The surface this antibody covered in its computed complex was a patchwork of helices and a connecting loop, with aromatic and other greasy side chains set among polar and charged ones. It belonged to a bacterial TipAS antibiotic-recognition domain-containing protein. The binder was an Fv, the paired variable domains of a heavy chain (HC) and a light chain (LC).

The target: MTLQDSASEYLEQCRQALTVEQTKSLAETKNWSHVDKTRTHIDWDVLYKELTPLIDSSFPASPEVQAIITRHYSIASRFYLPSQKAYIGMALFYRDNPDMKVFHNAYHPKMVDFLSEAIFYYASRNL

The starting Fv: VH: QVQLVQSGAEVKKPGASVKVSCKAFGYRFTNYLMHWVRQAPGQGLEWVGWILFVTDKTNYAQKFQGRVTMTRDTSISTAYMELSRLRSDDTAVYYCARENQFLGAIDIWGQGTMVTVSS VL: DIQMTQSPSSVSASVGDRVTIACRASESNNESVNWYQQRPGKAPQLLIYAYFFLLSGVPSRFSGSGSGTDFTLTINSLQPEDFATYYCQQNDSETLTFGGGTKLEIK

Here is the predicted structure of the unmutated complex.
């Protein structure tokens, strides 16, 4: 099962889970006041640079990619602890939002598609 | 195309109220936090408050507490700011401004709505 | 509340000059400084987030730096289109606080 092949109803449940969990966290923490956002951005940048050379030589489910996604989930967890559906919803958010797609694909033209499938595999197996 | 489009300029008398609208295009409206920021002529930027759309939780600058109400209609992707008991020093351009939670910064601004309060 | 002190309030410079704008936060927090450009008659636009990351599409002559409570925006090789007012902003989760602005005037 891949993100691309998933039923639209299931994907919408994932989008809703992200919206609910993210909004609850934002309200409870007054816009994520507990997060070191500068350190988090530095850590994202390092991670995406490490993922970039693997996009043309590996696939989303490979062990080396999944080790990187484990770290991606750890960084995301600084904000709140995403459920399986919310983490998949985060991948959909990157793909569906033009600005987030432009941001990620600046690292590699296939980044957002590759990353979203890798997140889907990680969430399905581990969360 | 990602953008915020605001309602047109308003001229009001002291004591009146104004309601400015801000319609979002090209993105999932409920996934972002919305700020309102104003700028008096020749002055700097002044934060008015923010709203979360799913819960409609708001946070207003103390200066505006009791005079400002921020609301939204998620069915038409539109945010609203209403300011009551207007006075001449409320004359300003009012901006809606989307915070991108991933960046921790305002990445999209509306074009601004000039509100003029004069007798 | 965090106060943002921005200096200078205005600066005159020539095309090709290097300009540095300073911003100081009254206290340290988990947030960083963002930088915005506002051209006359226009809405502000984001240049830099998390004090040094350039937003995609912003010219490389812009850079940000900082540590602790002290932050700077630098424009290398000033261009005519850089005539604008620049604002720093602390992204405090409870409130937003802007610096007073720096008006850049080209001689």
């Amino acid at each position: 099962m891949t993100l691309q092949d998933s039923a639209s109803e299931y994907l919408e449940q994932c989008r809703q889970a992200l919206t609910v969990e993210q909004t609850k966290s934002l309200a409870e923490t007054k816009n994520w006041s507990h997060v070191d956002k500068t350190r988090t951005h530095i850590d994202w940048d390092v991670l995406y640079k490490e993922l970039t050379p693997l996009i043309d030589s590996s696939f989303p489910a490979s062990p080396e990619v999944q080790a990187i996604i484990t770290r991606h989930y750890s960084i995301a967890s600084r904000f709140y602890l995403p459920s399986q559906k919310a983490y998949i919803g985060m991948a959909l958010f990157y793909r569906d939002n033009p600005d987030m797609k432009v941001f990620h694909n600046a690292y590699h033209p296939k980044m957002v598609d590759f990353l979203s499938e890798a997140i889907f595999y990680y969430a399905s197996r581990n969360l | 195309q990602v953008q915020l489009v605001q309602s047109g300029a308003e001229v009001k008398k002291p004591g009146a109220s104004v309601k400015v609208s801000c319609k979002a295009f090209g993105y999932r409206f409920t996934n972002y936090l919305m700020h309102w920021v104003r700028q008096a002529p020749g002055q700097g930027l002044e934060w008015v408050g923010w709203i979360l759309f799913v819960t409609d939780k708001t946070n207003y600058a103390q200066k505006f507490q009791g005079r400002v109400t921020m609301t939204r209609d998620t069915s038409i992707s539109t945010a609203y700011m209403e300011l009551s008991r207007l006075r001449s020093d409320d004359t300003a351009v009012y901006y809606c401004a989307r915070e991108n939670q991933f960046l921790g910064a305002i990445d999209i601004w509306g074009q601004g709505t000039m509100v003029t309060v004069s007798s | 509340d965090i106060q943002m002190t921005q200096s200078p309030s205005s600066v005159s410079a020539s095309v090709g000059d290097r300009v540095t704008i300073a911003c100081r936060a009254s206290e340290s927090n988990n947030e960083s400084v963002n930088w915005y450009q506002q051209r006359p008659g226009k809405a502000p636009q984001l240049l830099i987030y998390a004090y040094f990351f350039l937003l995609s599409g912003v010219p490389s002559r812009f850079s940000g730096s900082g540590s602790g409570t002290d932050f700077t925006l630098t424009i290398n090789s000033l261009q005519p289109e850089d005539f604008a007012t620049y604002y720093c902003q602390q992204n405090d989760s409870e409130t937003l606080t802007f610096g007073g602005g720096t008006k850049l005037e080209i001689k």

Every structure and outcome here was predicted by a model, and none was verified by experiment. Antibody residues carry HC or LC, unprefixed residues belong to the target, and numbering runs sequentially along each chain. Each mutant was built on, and compared with, the best design so far, called the template.

The first mutant was HC N31→P + HC Y32→T + HC T55→E + LC F53→I. HC N31 had hydrogen-bonded to T19 and Q22, and HC Y32 to N97, with both resting on F93. HC T55 had touched T23, and LC F53 had lain across H41, I42 and D45. For this mutant, predicted binding deteriorated sharply, and the template stayed. The model could not place the antibody reliably. Stripping neighbouring polar contacts from the first heavy-chain loop may have hurt, but no single change could be blamed.

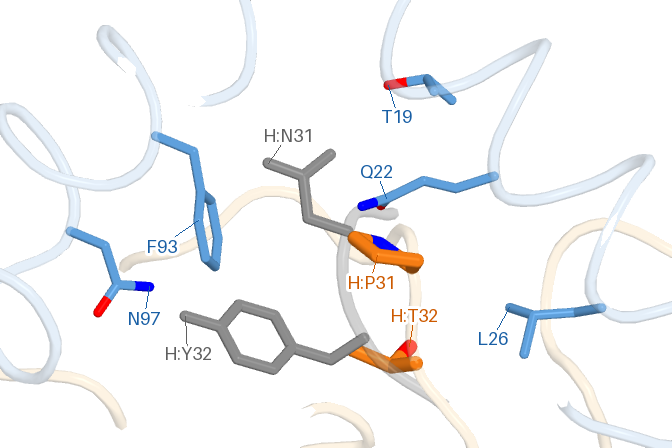
HC N31→P + HC Y32→T near T19, Q22, F93 and N97, with old side chains in gray, new ones in orange and target residues in blue. Throughout, dashed lines are the polar contacts of just the one model drawn; some don't hold up in repeat predictions, and the text doesn't count them.

Next came HC F102→V + HC L103→R + LC N30→Y + LC E31→D. HC F102 had nestled among W44, Y94, M100 and F103, its backbone and that of HC L103 bonding to H41. LC N30 had grazed D36 through T38, and LC E31 had paired with K37. Under these changes, the modelled interface became weaker. Of the hydrophobic cluster, valine reached only W44, while the shorter aspartate lost the salt bridge and arginine made only glancing contacts. Underfilling that cluster was one plausible cost.

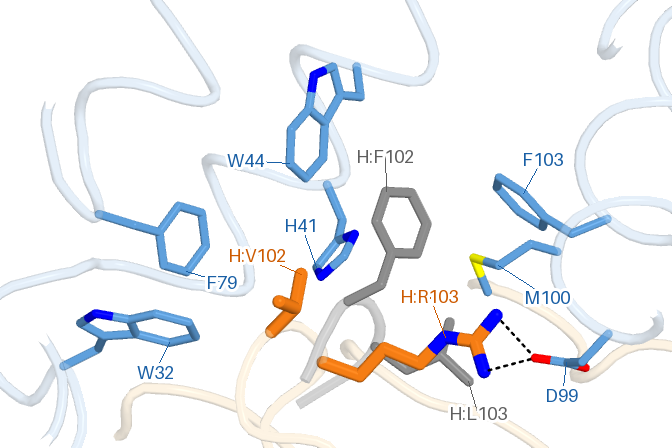
HC F102→V + HC L103→R among H41, W44, M100 and F103.

In HC T30→N + HC Q101→V + LC Y51→H + LC F53→K, the old threonine had brushed T19, and the glutamine had leaned on L26 and W32 while bonding to N31. The light-chain rings had covered T38, H41, I42 and D45. Per the model, the combination probably impaired recognition. New hydrogen bonds reached T19, K37 and T38, and lysine paired with D45. These gains may not have repaid the loss of LC F53's packing, HC N31's hydrogen bonds and HC R28's salt bridge to E12.

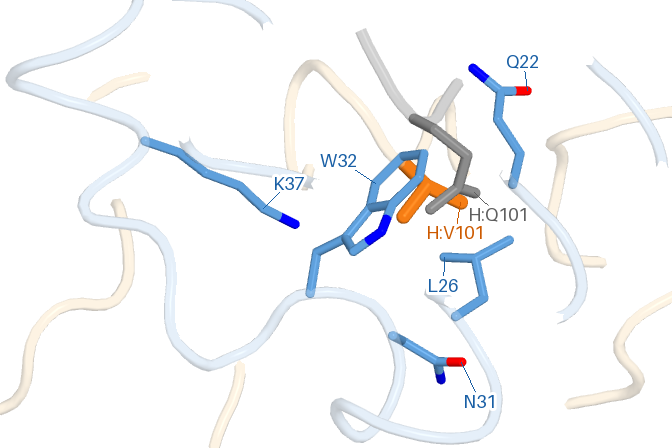
HC Q101→V beside L26, N31, W32 and K37.

HC Q101→L + LC S93→E replaced the same glutamine, along with a serine that had rested on S33. For this pair, binding probably persisted about unchanged, and the template was kept. Leucine still lay against L26 and W32, and K37 gained a bond to its backbone and a salt bridge to the glutamate. Meanwhile HC N31 and HC Y32 lost their hydrogen bonds, so gains and losses perhaps cancelled.

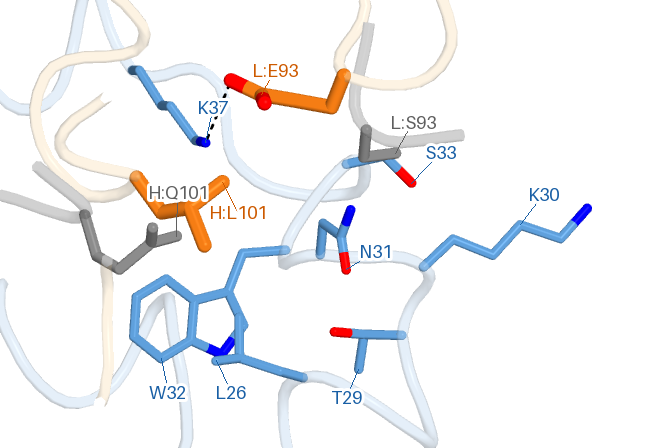
HC Q101→L + LC S93→E with L26, W32, S33 and K37.

HC L103→Y + LC Y51→F altered a leucine whose backbone had bonded to H41 and a tyrosine that had sat on T38. Under this pair, the interface was predicted to weaken. Phenylalanine kept the T38 contact, and the new tyrosine reached M100 and F103 but gave up the H41 bond. Accommodating the larger ring may have pulled the backbone out of position.

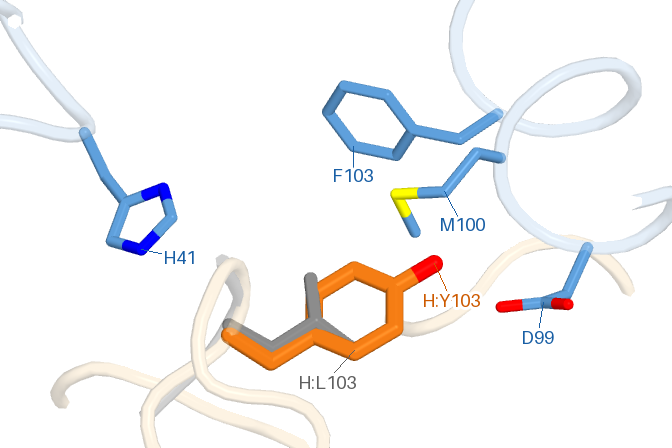
HC L103→Y near H41, D99, M100 and F103.

HC Y32→F + HC N100→G + HC Q101→L + HC L103→F involved residues that had met, respectively, F93 and N97; M100, faintly; L26, N31 and W32; and H41. Per the model, recognition probably suffered badly. No trustworthy pose emerged to explain why, although phenylalanine lacks tyrosine's hydrogen-bonding hydroxyl and glycine can loosen a loop.

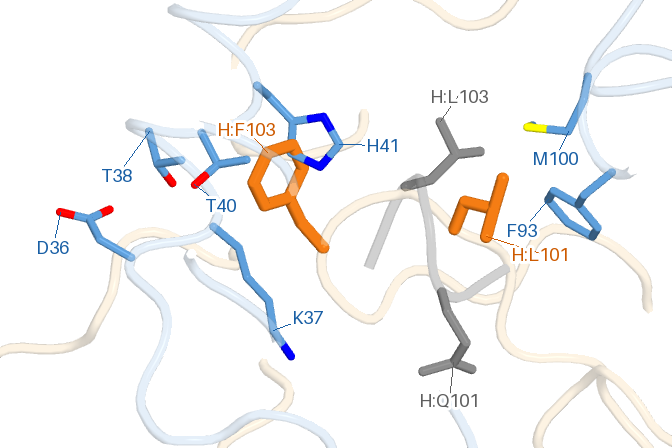
HC Q101→L + HC L103→F, laid onto the template's pose near K37, H41, F93 and M100.

HC L52→N + LC F53→K put polar side chains where leucine had touched L26 and A27 and phenylalanine had covered H41, I42 and D45. For this mutant, expected binding fell steeply, and the antibody's placement became uncertain. The same lysine had appeared in a milder setback, hinting that losing the leucine's hydrophobic contact mattered, though the accompanying changes differed.

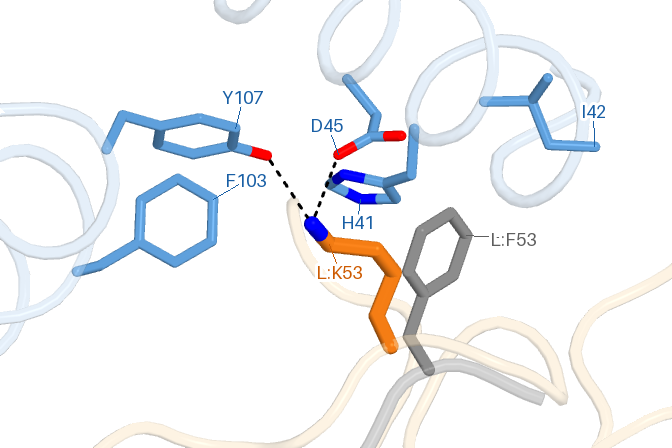
LC F53→K beside H41, I42 and D45.

LC S32→H + LC S93→N enlarged two serines, the first hydrogen-bonded to T38 and the second lying against S33. Under these changes, the computed interface became much weaker. Locally things looked fine: histidine bonded to T38, and asparagine to the backbone of S33 and V35. Across the interface, however, HC R28 lost E12, HC N31 lost T19 and HC L52 lost A27. The new light-chain bonds may have come at the heavy chain's expense.

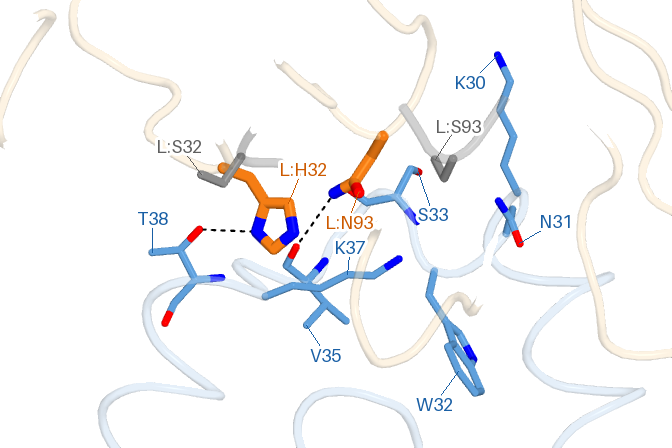
LC S32→H + LC S93→N with S33, V35, K37 and T38.

HC N31→T + LC Y49→F exchanged the asparagine that had engaged T19, Q22 and F93, plus a framework tyrosine next to H41. Per the model, this probably impaired recognition. Phenylalanine still met H41, but threonine only skimmed L26, and the antibody shifted, with HC R28 and HC Y32 losing their partners. Threonine's short, branched side chain perhaps could not hold that loop as asparagine had.

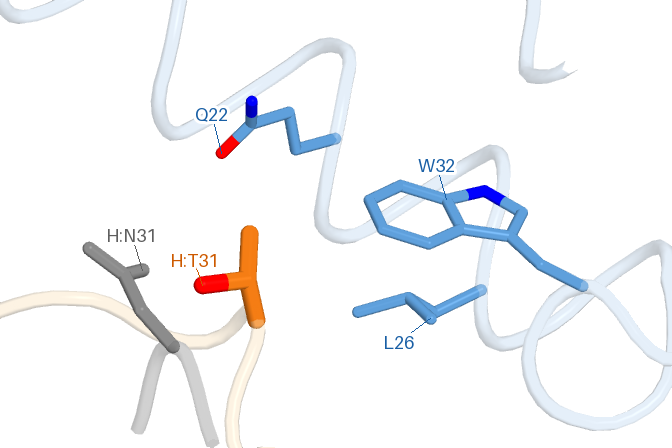
HC N31→T near Q22, L26 and W32, with the template laid onto the mutant's pose.

In HC Y32→V + HC K57→Y + LC N30→V + LC S93→Q, the outgoing heavy-chain residues had contacted F93, N97 and A27, and the light-chain ones S33 and, loosely, D36 through T38. For this mutant, binding probably deteriorated greatly. The pose moved: tyrosine found K30 and glutamine bonded to the backbone of S33 and V35, but neither valine held a contact. HC N31's hydrogen bonds also vanished, suggesting that the first heavy-chain loop had come unseated.

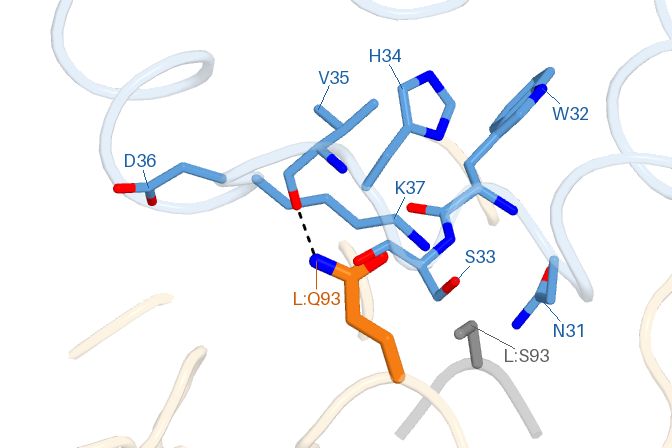
LC S93→Q alongside the target stretch from N31 to K37.

HC R28→D + HC T55→A reversed a charge that had paired with E12 while sitting near the like-charged R15, and trimmed a side chain that had touched T23. Under this pair, the predicted interface weakened. Neither replacement kept a stable contact, and HC N31 traded its bonds to T19 and Q22 for T23. Any relief from repulsion by R15 apparently fell short of what was lost.

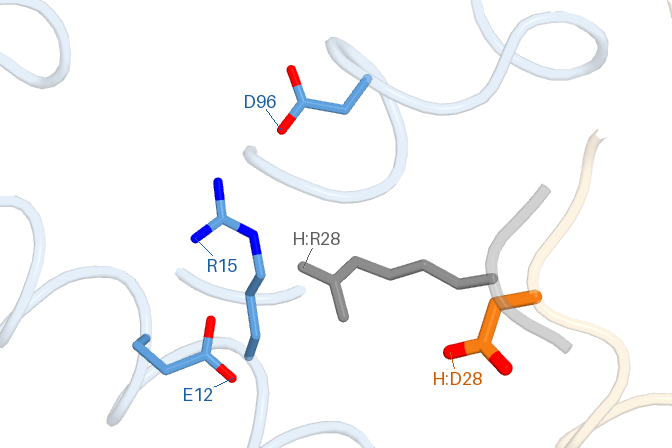
HC R28→D with E12, R15 and D96.

Then came HC N31→D + HC V54→F + HC E99→Q + HC F102→Y. The asparagine had engaged T19, Q22 and F93, the valine T23, the glutamate N31, and the phenylalanine H41 and the cluster around W44. Per the model, this set probably enhanced recognition, and it became the template. Aspartate and glutamine preserved their predecessors' hydrogen bonds. HC F54 spread over T19, V20 and T23, while HC Y102 kept the H41 bond, settled against W32, F79, M90 and F93, and bonded to Q22. Tyrosine seemed well suited to a greasy site with a polar partner in reach, though the credit could not be divided among the changes.

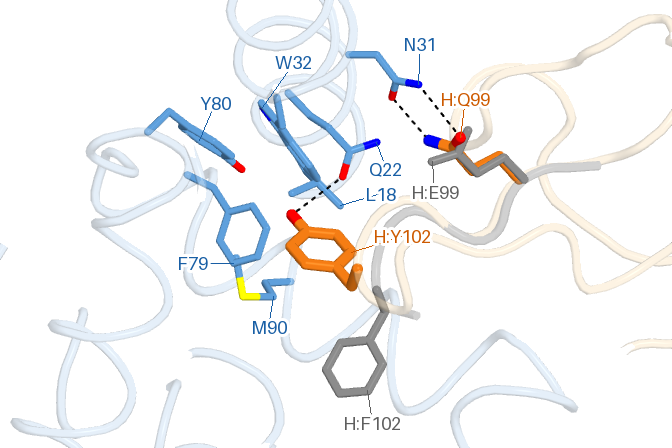
HC F102→Y + HC E99→Q among Q22, N31, W32, F79 and M90.

On that template, HC G104→E + LC F53→Y replaced a glycine just within reach of K37 and H41, and the ring over H41, I42 and D45. Under these changes, the modelled interface became far weaker. Glutamate pressed against K37 without forming a salt bridge, tyrosine missed I42, and HC L103 lost its H41 bond. The loop may have had little room for a side chain at the glycine's position.

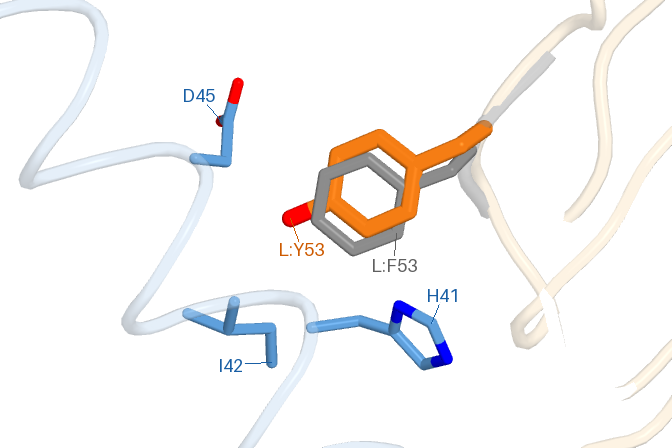
LC F53→Y next to H41, I42 and D45.

HC T30→I + HC F54→L + HC Y102→P + LC Y49→F removed both newly acquired rings, one along the T19 helix and one beside Q22 and W32. The threonine had grazed T19 and T23, and LC Y49 had met H41 and F103. Per the model, recognition was probably severely impaired, and no dependable pose was found. Proline was a natural suspect, since it restricts the backbone and cannot fill an aromatic's space, but it was not tested alone.

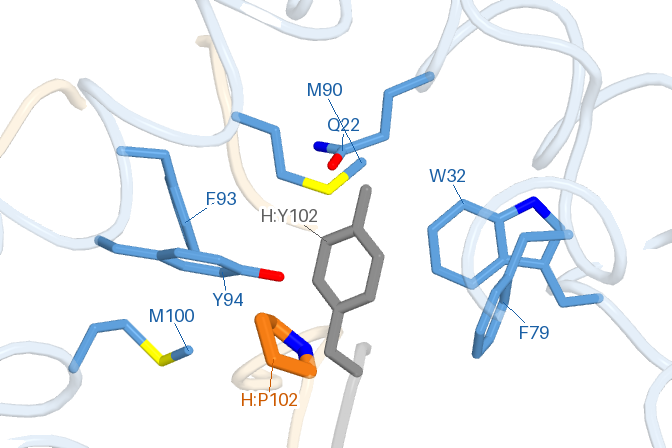
HC Y102→P, laid onto the template's pose among Q22, W32, F79, M90 and F93.

In HC Y27→H + HC R98→Q + LC F52→I + LC S56→D, the old arginine had paired with D99 and the phenylalanine had touched I42. The tyrosine had only brushed N97, and the serine V102, F103 and A106. For this mutant, predicted binding dropped sharply. Isoleucine retained I42 and aspartate bonded to the F103 backbone, but histidine and glutamine found no lasting partner. Losing the salt bridge to D99, along with HC R28's to E12, plausibly outweighed the gains.

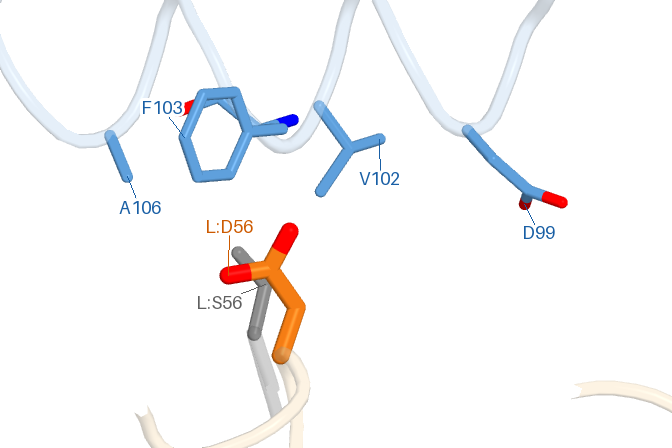
LC S56→D near D99, V102, F103 and A106.

HC K57→I + LC S93→E swapped a lysine lying against A27 and a serine that now only skimmed T29, K30 and S33. Under this pair, the interface was predicted to grow stronger, and both changes joined the template. Isoleucine still touched A27 and glutamate merely grazed S33, so the contacts did not explain the gain. A hydrophobic side chain may simply have been a better neighbour for alanine.

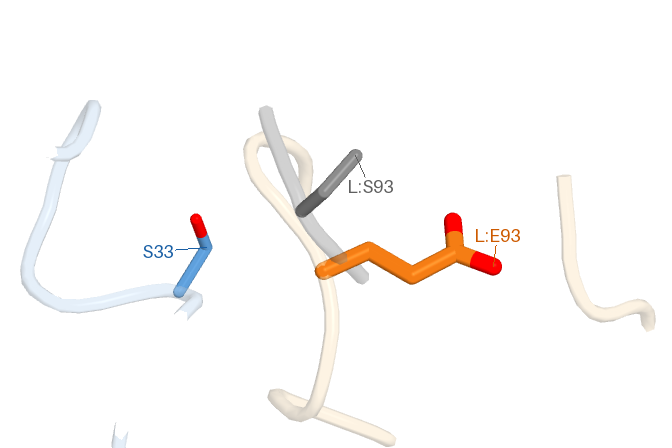
LC S93→E beside S33.

HC T55→L + LC L96→F enlarged a threonine on T23 and a leucine at the fringe of N31. Per the model, these changes probably impaired recognition, and they were dropped. Each replacement kept its predecessor's contact, offering no clear explanation, although HC L103 again lost its backbone bond to H41.

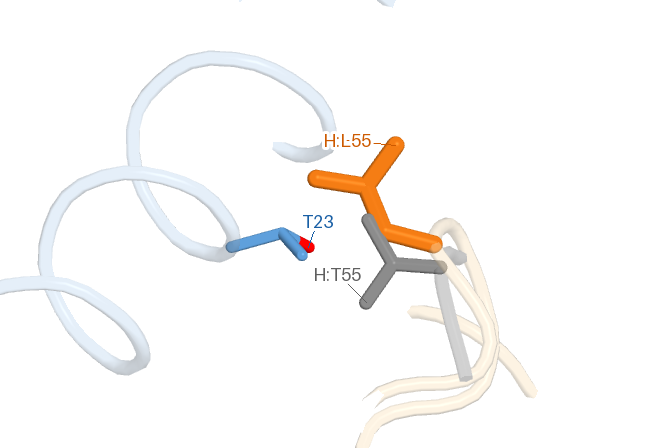
HC T55→L against T23.

The best design therefore carried HC N31→D + HC V54→F + HC K57→I + HC E99→Q + HC F102→Y + LC S93→E. It was predicted to bind far better than the starting Fv, with a confidently modelled interface.

Its sequence: VH: QVQLVQSGAEVKKPGASVKVSCKAFGYRFTDYLMHWVRQAPGQGLEWVGWILFFTDITNYAQKFQGRVTMTRDTSISTAYMELSRLRSDDTAVYYCARQNQYLGAIDIWGQGTMVTVSS VL: DIQMTQSPSSVSASVGDRVTIACRASESNNESVNWYQQRPGKAPQLLIYAYFFLLSGVPSRFSGSGSGTDFTLTINSLQPEDFATYYCQQNDEETLTFGGGTKLEIK

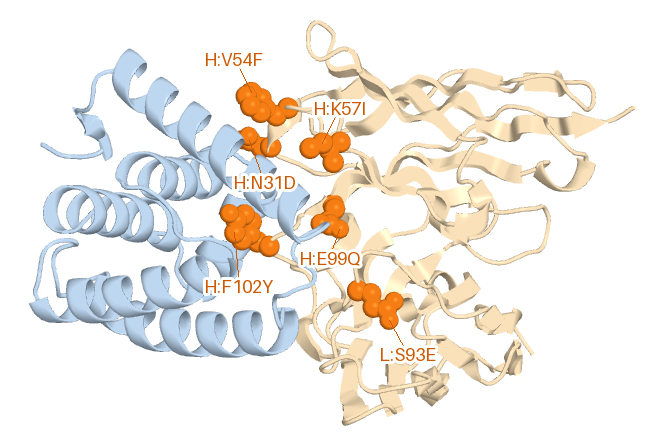
The whole final complex, with the target in pale blue, the antibody in pale orange and side chains that differ from the start as orange spheres.

For this target, the predictions favored a large aromatic at HC 102, where tyrosine finally lay against W32, W44 and M90 and bonded to Q22, in a loop whose backbone could reach H41. Along the helix from T19 to A27, they favored hydrophobic cover from HC L52, HC F54 and HC I57, with threonine kept at HC 55. LC F53 supplied similar cover over H41 and I42. The preferred polar anchors were aspartate or asparagine at HC 31 for T19, tyrosine at HC 32 for N97, glutamine or glutamate at HC 99 for N31, and arginines at HC 28 and HC 98 facing E12 and D99.

Because changes always came in groups, these preferences remained inferences. Still, the predictions disfavored mutants that put proline in the contact loops, shrank the key aromatics, added bulk at HC 103 or HC 104, or removed those arginines. New hydrogen bonds were no guarantee of progress when the first heavy-chain loop lost its own.